The site on this target mixes oily and charged chemistry. A phenylalanine, a leucine and a methionine lie along two helices and the loop between them, close to acidic and basic side chains. A binder has to cover the nonpolar surface without stranding those charges away from water.

The target is a DUF4142 domain-containing protein from Bordetella, and the sequence used may be a single domain of it: MKLYRAALLCSIAAFVGLAGCASRDNGGRGPMLSGSDQTFLENAAQGNQAEIQGSKMALDKSSSSEVRAFAQTMIKDHTAANEKLVALATRKGYNPPTAPSMMQATELKGLNLFSGNAFDKAYVDRIGIAAHEATIKQFETAASGANDADIRAFAQGLLPALRHHLEMAQALNQQQKQQ

The starting design is a 64-residue minibinder: SENEENIETAARAIRVLEEILEKLEKAEEEAEEDEKEEIEQKIFYLKELIEFLKELKEKLEEDQ

A model of the two together, with the target as the first chain:
């Protein structure tokens, strides 16, 4: 068991040298998506997958009813958001990724090594707060500056839910700090 | 104990990530202009993660 955990941490070290950029040029036909619009959709899809996988892990590992309730909300909302994202991307000729980024996948593997209250604190801080802060910044940029009008509308439409998720995570984090 | 195992896990993760960060910082110095932004984003991400793990480890140590 301890050797397995050590081997998993060594897998994080391999992260540096990998050509793990699964940048896909699958649907670039004509001027349907600019490079920056495609990158936004790619990042959003990867973020949804990281949120879903991290929250499924929390349902498996956490005994906190509050953490588990938050995780259930994340799975539901990010699954629904990702369905909308995939439909939009497909209409624009782009097939977004179906897995987290390499960096996100590595962090999820690291998160899985923690247990008990330490897992809960790490999940809430990293998946609940840090990931949502990064996603909100990306969505704010796309909402005001994406080249495609449907992508701007998609980003604008999801920002209220993303901000609510962050507020929930921040409230949960305060509870975890005082425990 | 579970707490001691979590402390050890955090310490090991920090050490591994600091080694990766050092390599990324060297790679950034040698990178072409069009590659630097991506490497900088990875550096920022790792620094935030390392900071969190150090805070987590410190809190776990206070509970011993």

Two binder helices form the interface. The first meets the target's loop around Phe114 and its N-terminal stretch, while the second runs from the target's Met103 toward Ala118. All structures and binding outcomes here come from computer prediction, not from measurement. Each variant is made from the working design, the best one up to that point, and compared with it.

What does Arg12Thr do in the binder's first helix, where the arginine rests against the target's Leu9? It is expected to reduce affinity, so Arg12 stays. Threonine still touches Leu9, while elsewhere the binder's Leu49 loses the target's Glu107 and its Leu56 gains Ala118. These small changes offer no clear explanation.

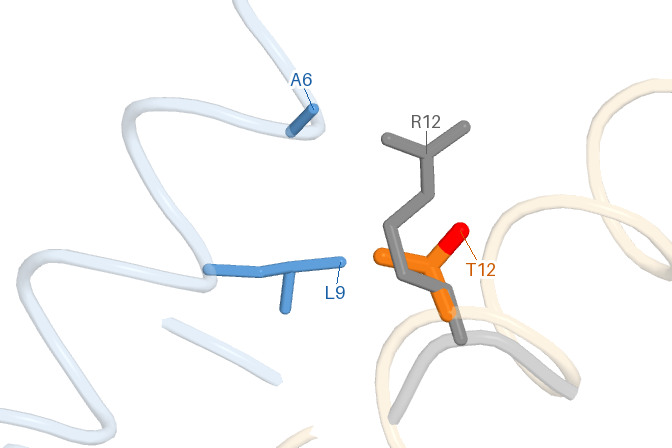
Arg12Thr near the target's Ala6 and Leu9, with the old side chain gray, the new one orange and target residues blue. In every panel, a dashed line is a polar contact in that particular model; only those that persist from model to model count as bonds in the text.

How does Leu56Phe fare in the second helix, where the leucine contacts the target's Phe114 and Lys121? It is expected to reduce affinity sharply and is dropped. The prediction finds no reliable placement for the binder. A rigid ring may be hard to accommodate with the neighbors it has in this design.

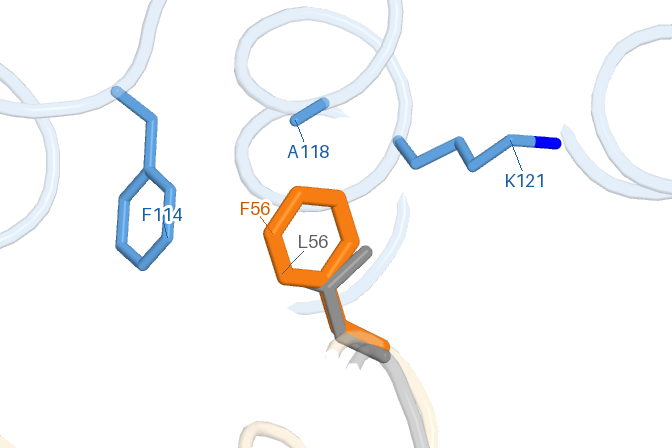
Leu56Phe, laid onto the earlier pose, with the target's Phe114, Ala118 and Lys121.

What about Lys59Glu, which reverses the charge of a binder residue that only grazes the target's Lys177? This is expected to enhance affinity, and it joins the working design. Glu59 forms a salt bridge with the target's Lys121. The likely benefit is that a positive charge near target lysines gives way to a complementary negative one.

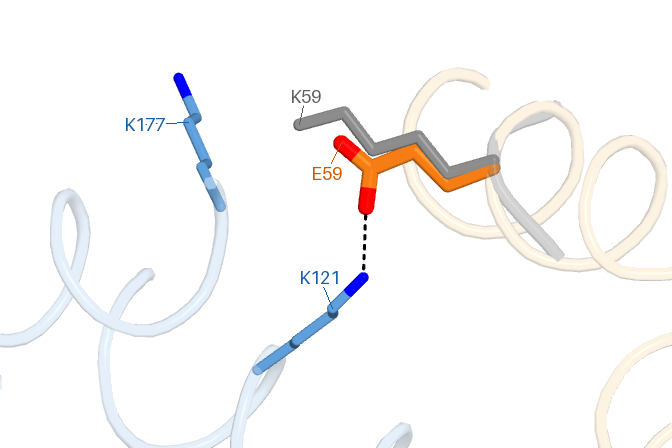
Lys59Glu with the target's Lys121 and Lys177.

What follows from Ala10Asp, where the binder's small methyl group sits against the target's Phe114? Affinity is expected to fall steeply, and the alanine is kept. No dependable complex emerges. Aspartate is larger and charged, and pressing it against an aromatic ring probably strips away its water without supplying a partner.

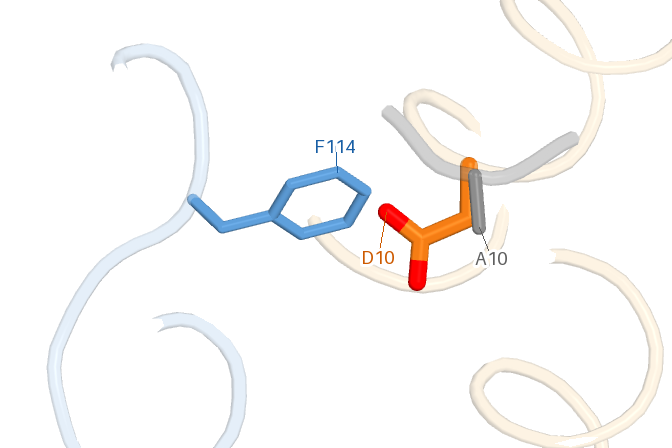
Ala10Asp, laid onto the earlier pose, beside the target's Phe114.

Next door, the binder's Thr9 touches the target's Leu113 and Phe114, so what does Thr9Val do? Affinity is expected to stay about the same, and the working design is unchanged. Valine touches the same residues. The two side chains have nearly the same shape, which may matter more here than the hydroxyl.

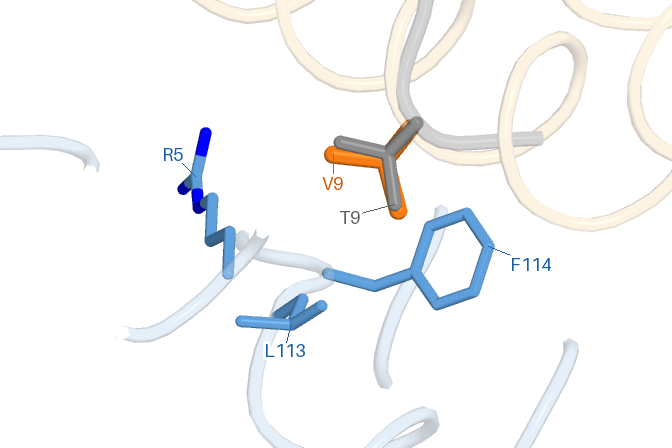
Thr9Val with the target's Arg5, Leu113 and Phe114.

Does Val16Gln make a difference, given that the binder's valine just brushes the target's Leu9? Little change in affinity is expected, and the mutation is not adopted. The binder moves somewhat, and glutamine finds no lasting partner on the target. This position seems to contribute little with either residue.

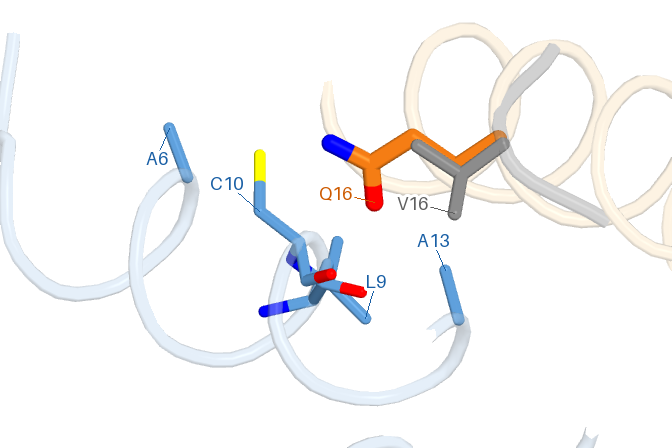
Val16Gln near the target's Ala6, Leu9, Cys10 and Ala13.

How does the binder respond to Leu17Tyr, replacing a leucine that leans on the target's Ile12? The variant is expected to enhance affinity and becomes the working design. The binder adjusts its position, and Tyr17 lies against the target's Thr106 and hydrogen bonds to its backbone. Tyrosine probably suits this spot because it offers both a ring for packing and a polar tip that reaches the target helix.

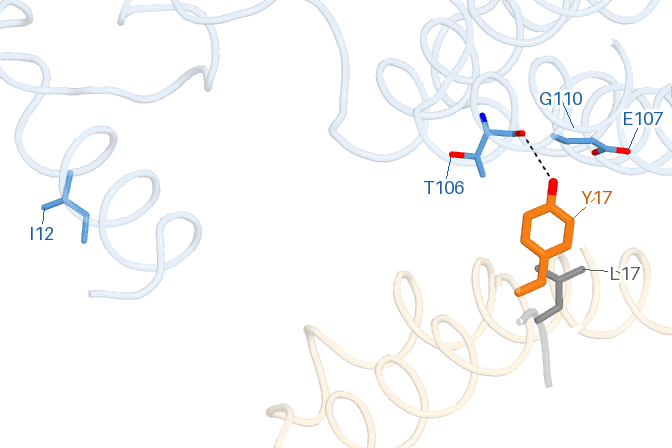
Leu17Tyr with the target's Ile12, Thr106, Glu107 and Gly110.

What happens with Glu2Gln + Phe52Leu + Glu59Asp? The binder's Glu2 hydrogen bonds to the target's Ser115 and the backbone of Gly116, its Phe52 covers Ala122, Asp125 and Arg126, and its Glu59 pairs with Lys121. The combination is expected to reduce affinity greatly and is discarded.

The binder now docks differently. Gln2 touches the target's Gly116 and bonds to the backbone of Asn117, Leu52 meets Glu107 and Arg126, and Asp59 hardly reaches Lys121. With so much rearranged, this variant cannot assign the loss to any one mutation.

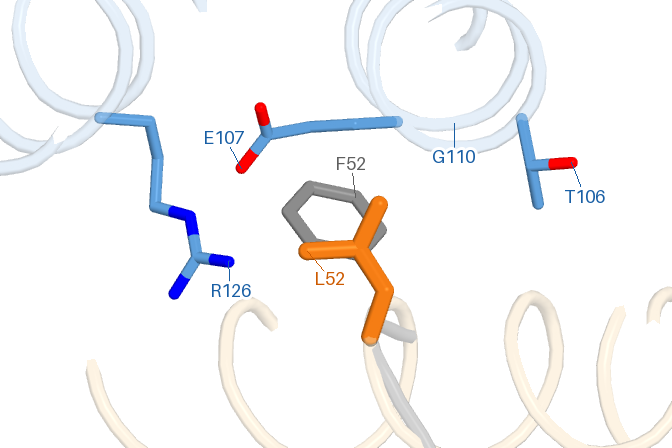
Phe52Leu with the target's Thr106, Glu107, Gly110 and Arg126, the old binder laid onto the new pose.

And Leu49Phe + Leu56Ile + Glu59Arg? In the working design, Leu49 contacts the target's Glu107 and Arg126, Leu56 contacts Phe114 and Lys121, and Glu59 makes its salt bridge to Lys121. A large drop in affinity is expected, so none is retained. The binder cannot be placed with any certainty. Arginine may repel Lys121, but either reshaped hydrophobic side chain could also be responsible.

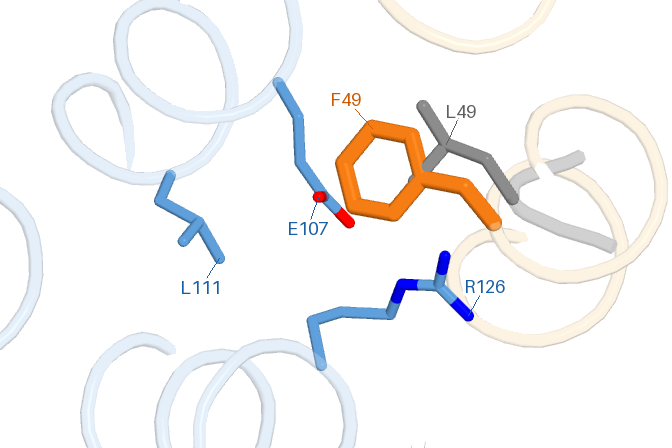
Leu49Phe with the target's Glu107, Leu111 and Arg126.

What does Glu59Asp do alone, shortening the binder side chain that pairs with the target's Lys121? It is expected to leave affinity essentially unchanged, and Glu59 remains. Aspartate keeps the salt bridge as the binder resettles, suggesting that charge counts for more than length. The earlier loss with Glu2Gln + Phe52Leu + Glu59Asp therefore probably involves at least one of the other two mutations.

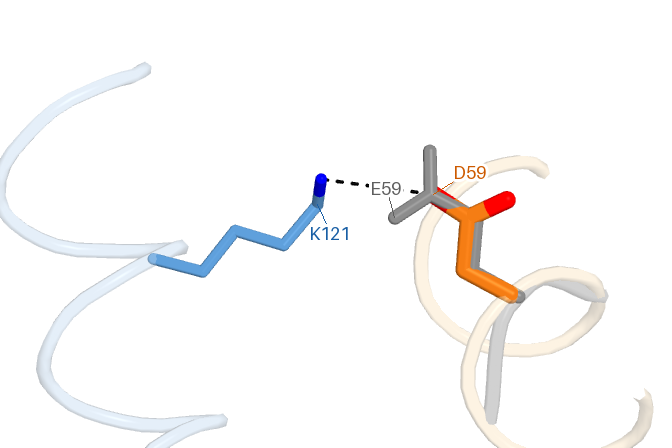
Glu59Asp and the target's Lys121, the old binder laid onto the new pose.

What is the effect of Leu60Phe, where the binder's leucine meets the target's Ala118? The mutation is expected to reduce affinity and is left behind. Phenylalanine still touches Ala118, but the binder moves and its Glu2 loses its hydrogen bonds to the target's Ser115 and Gly116. The extra bulk may lever the first helix away from that loop.

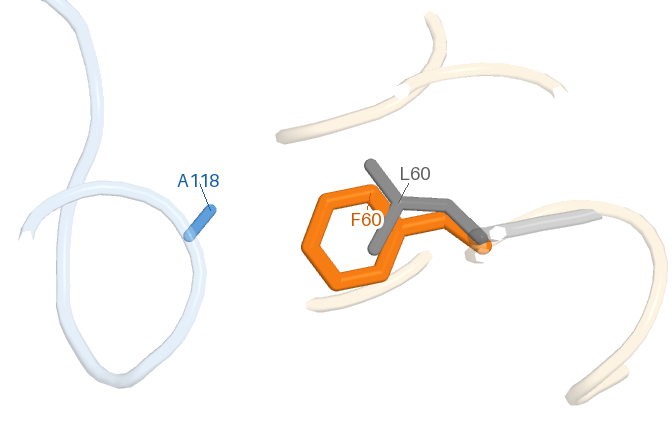
Leu60Phe and the target's Ala118, the old binder laid onto the new pose.

How about Glu48Phe + Leu49Val + Leu53Gln? The binder's Glu48 makes only glancing contact with the target's Arg126, Leu49 lies against Glu107 and Arg126, and Leu53 rests on Phe114. This variant is expected to reduce affinity severely and is rejected. The prediction does not settle on a trustworthy complex. Putting a polar amide against Phe114 is a plausible cause, though the shorter valine and the added ring are not tested separately.

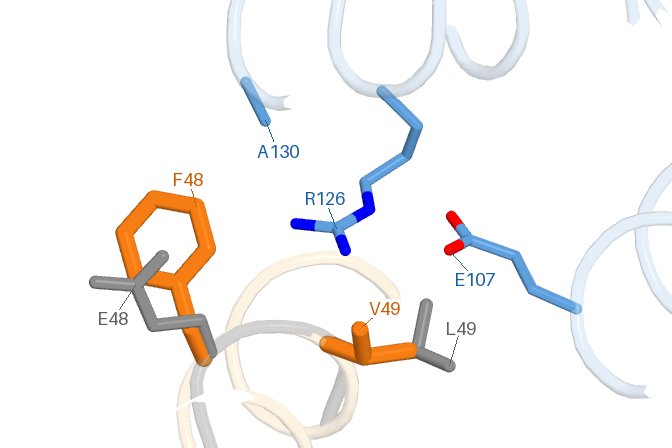
Glu48Phe and Leu49Val, laid onto the earlier pose, with the target's Glu107, Arg126 and Ala130.

What comes of Thr9Val + Phe52Trp + Leu56Phe? The binder's Thr9 touches the target's Leu113 and Phe114, Phe52 spans Ala122, Asp125 and Arg126, and Leu56 meets Phe114 and Lys121. Together the mutations are expected to enhance affinity, and all three enter the working design.

Val9 keeps the threonine's contacts. Trp52 covers the same patch as before and adds a hydrogen bond to the target's Asp125, something the indole NH can do and phenylalanine cannot. Phe56 reaches Ala118 and Ala122 as well as Phe114 and Lys121, while the binder's Leu60 leaves Ala118 as the helices reposition.

No single mutation can take the credit. Leu56Phe fared badly alone, so its effect seems to depend on context, whether that means its companions here or the Glu59 and Tyr17 acquired since.

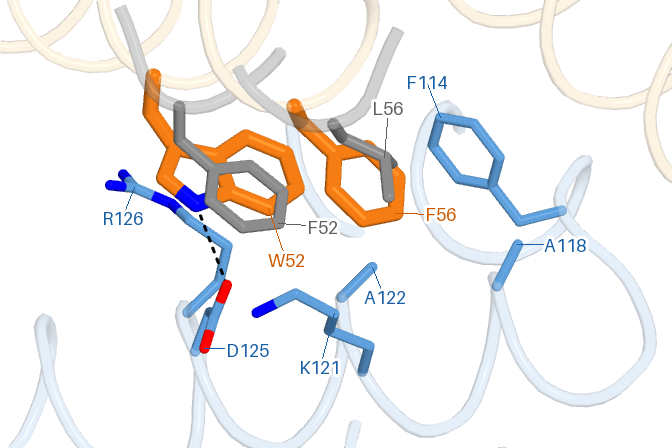
Phe52Trp and Leu56Phe with the target's Phe114, Ala118, Lys121, Ala122, Asp125 and Arg126.

Where does Tyr45Phe lead, when the binder's tyrosine touches the target's Met103 and Gln104 and hydrogen bonds to Glu107? Affinity is expected to hold roughly steady, and Tyr45 stays. Phenylalanine contacts Met103 and Glu107, and with some movement the binder's Glu48 gains a salt bridge to the target's Arg126. Either the hydroxyl adds little or the new ion pair makes up for it.

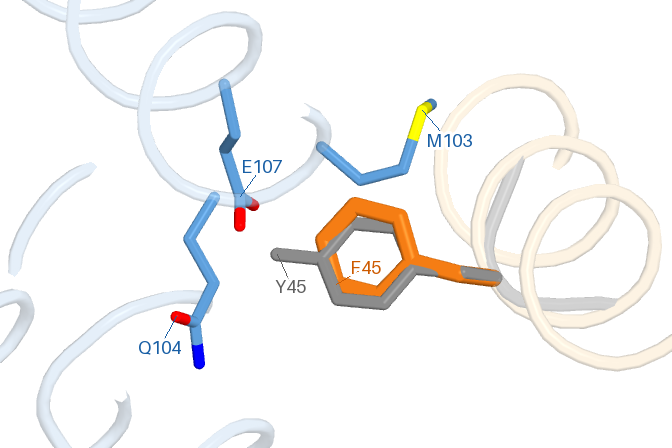
Tyr45Phe with the target's Met103, Gln104 and Glu107, the old binder laid onto the new pose.

What about Tyr45Trp + Trp52Glu + Glu59Thr? The binder's Tyr45 sits by the target's Met103, Gln104 and Glu107, Trp52 covers Ala122 and Arg126 and bonds to Asp125, and Glu59 pairs with Lys121. The set is expected to reduce affinity drastically and is not kept. No credible binding arrangement is found. Trading a broad ring for a negative charge beside Asp125 may hurt, as may giving up the salt bridge or enlarging residue 45.

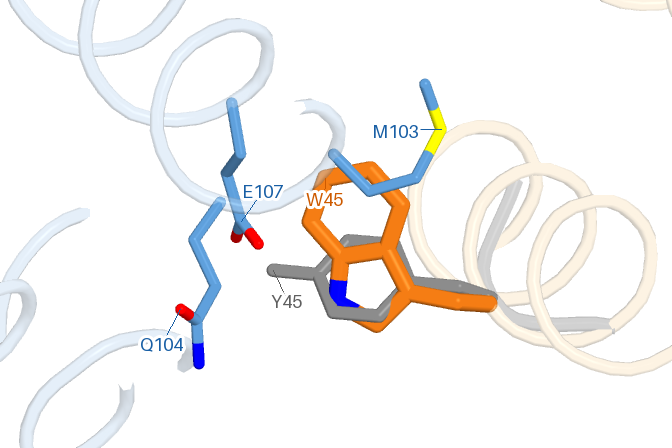
Tyr45Trp, laid onto the earlier pose, with the target's Met103, Gln104 and Glu107.

Does Lys42Asp matter, reversing the charge of a binder residue that touches the target's Met103? No appreciable change in affinity is expected, so the lysine remains. Aspartate also touches Met103. Methionine is uncharged, which may be why either sign is tolerated.

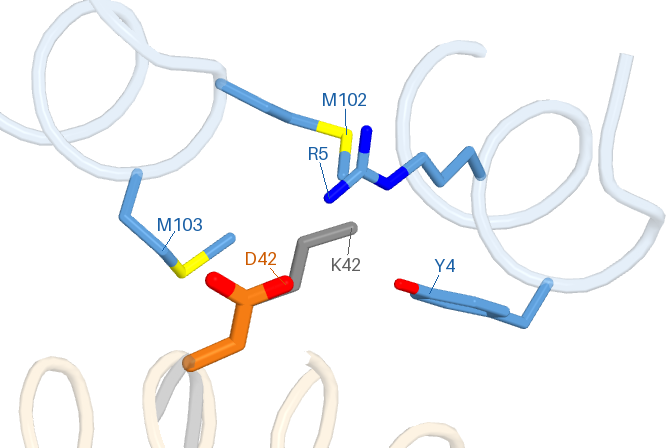
Lys42Asp near the target's Tyr4, Arg5, Met102 and Met103, the old binder laid onto the new pose.

How does Phe56Trp fare, where the binder's ring nestles among the target's Phe114, Ala118, Lys121 and Ala122? It is expected to reduce affinity substantially, and Phe56 is retained. The binder is displaced, and tryptophan keeps the other contacts but loses Ala122. The larger indole probably cannot seat itself as closely in this space.

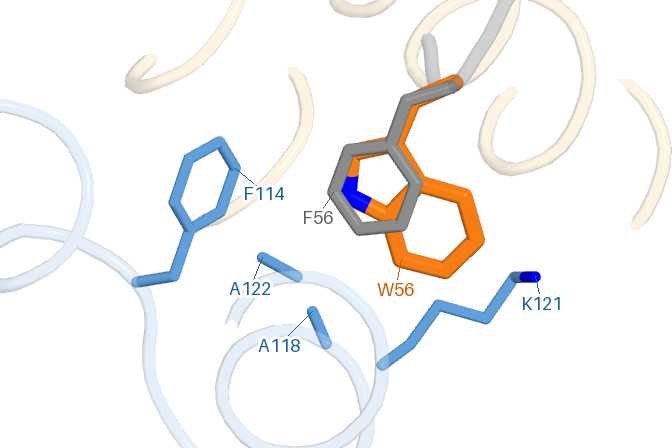
Phe56Trp with the target's Phe114, Ala118, Lys121 and Ala122.

The best design overall carries Thr9Val + Leu17Tyr + Phe52Trp + Leu56Phe + Lys59Glu. Its interface is predicted with confidence, and its expected affinity is far above that of the starting design.

Its sequence is: SENEENIEVAARAIRVYEEILEKLEKAEEEAEEDEKEEIEQKIFYLKELIEWLKEFKEELEEDQ

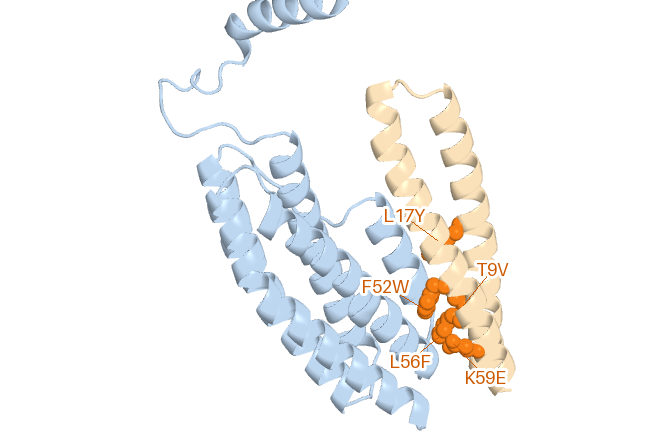
The final complex, with the target pale blue, the binder pale orange and the side chains that differ from the start as orange spheres.

For this target, the predictions favor a close-fitting, largely nonpolar cover over Phe114, supplied by binder positions 9, 10, 53 and 56. Position 9 takes threonine or valine, position 10 does best as alanine, and Leu53 is retained throughout. Phenylalanine at 56 is favored in the company of Val9 and Trp52, the latter lying across the target's Ala122, Asp125 and Arg126.

Around that center, the predictions favor an acidic residue at binder position 59 for the target's Lys121 and a tyrosine at 17 for the backbone of Thr106. The binder's Glu2 and Asn6 hold the loop at Ser115, and its Leu49 meets Glu107. Position 45 accepts tyrosine or phenylalanine against the target's Met103, while 16 and 42 tolerate the changes tried.

The mutations to avoid are aspartate at 10, threonine at 12, tryptophan at 56 and phenylalanine at 60. Added bulk is worth judging together with its neighbors, since the same phenylalanine at 56 appears in both a strongly disfavored variant and the best design.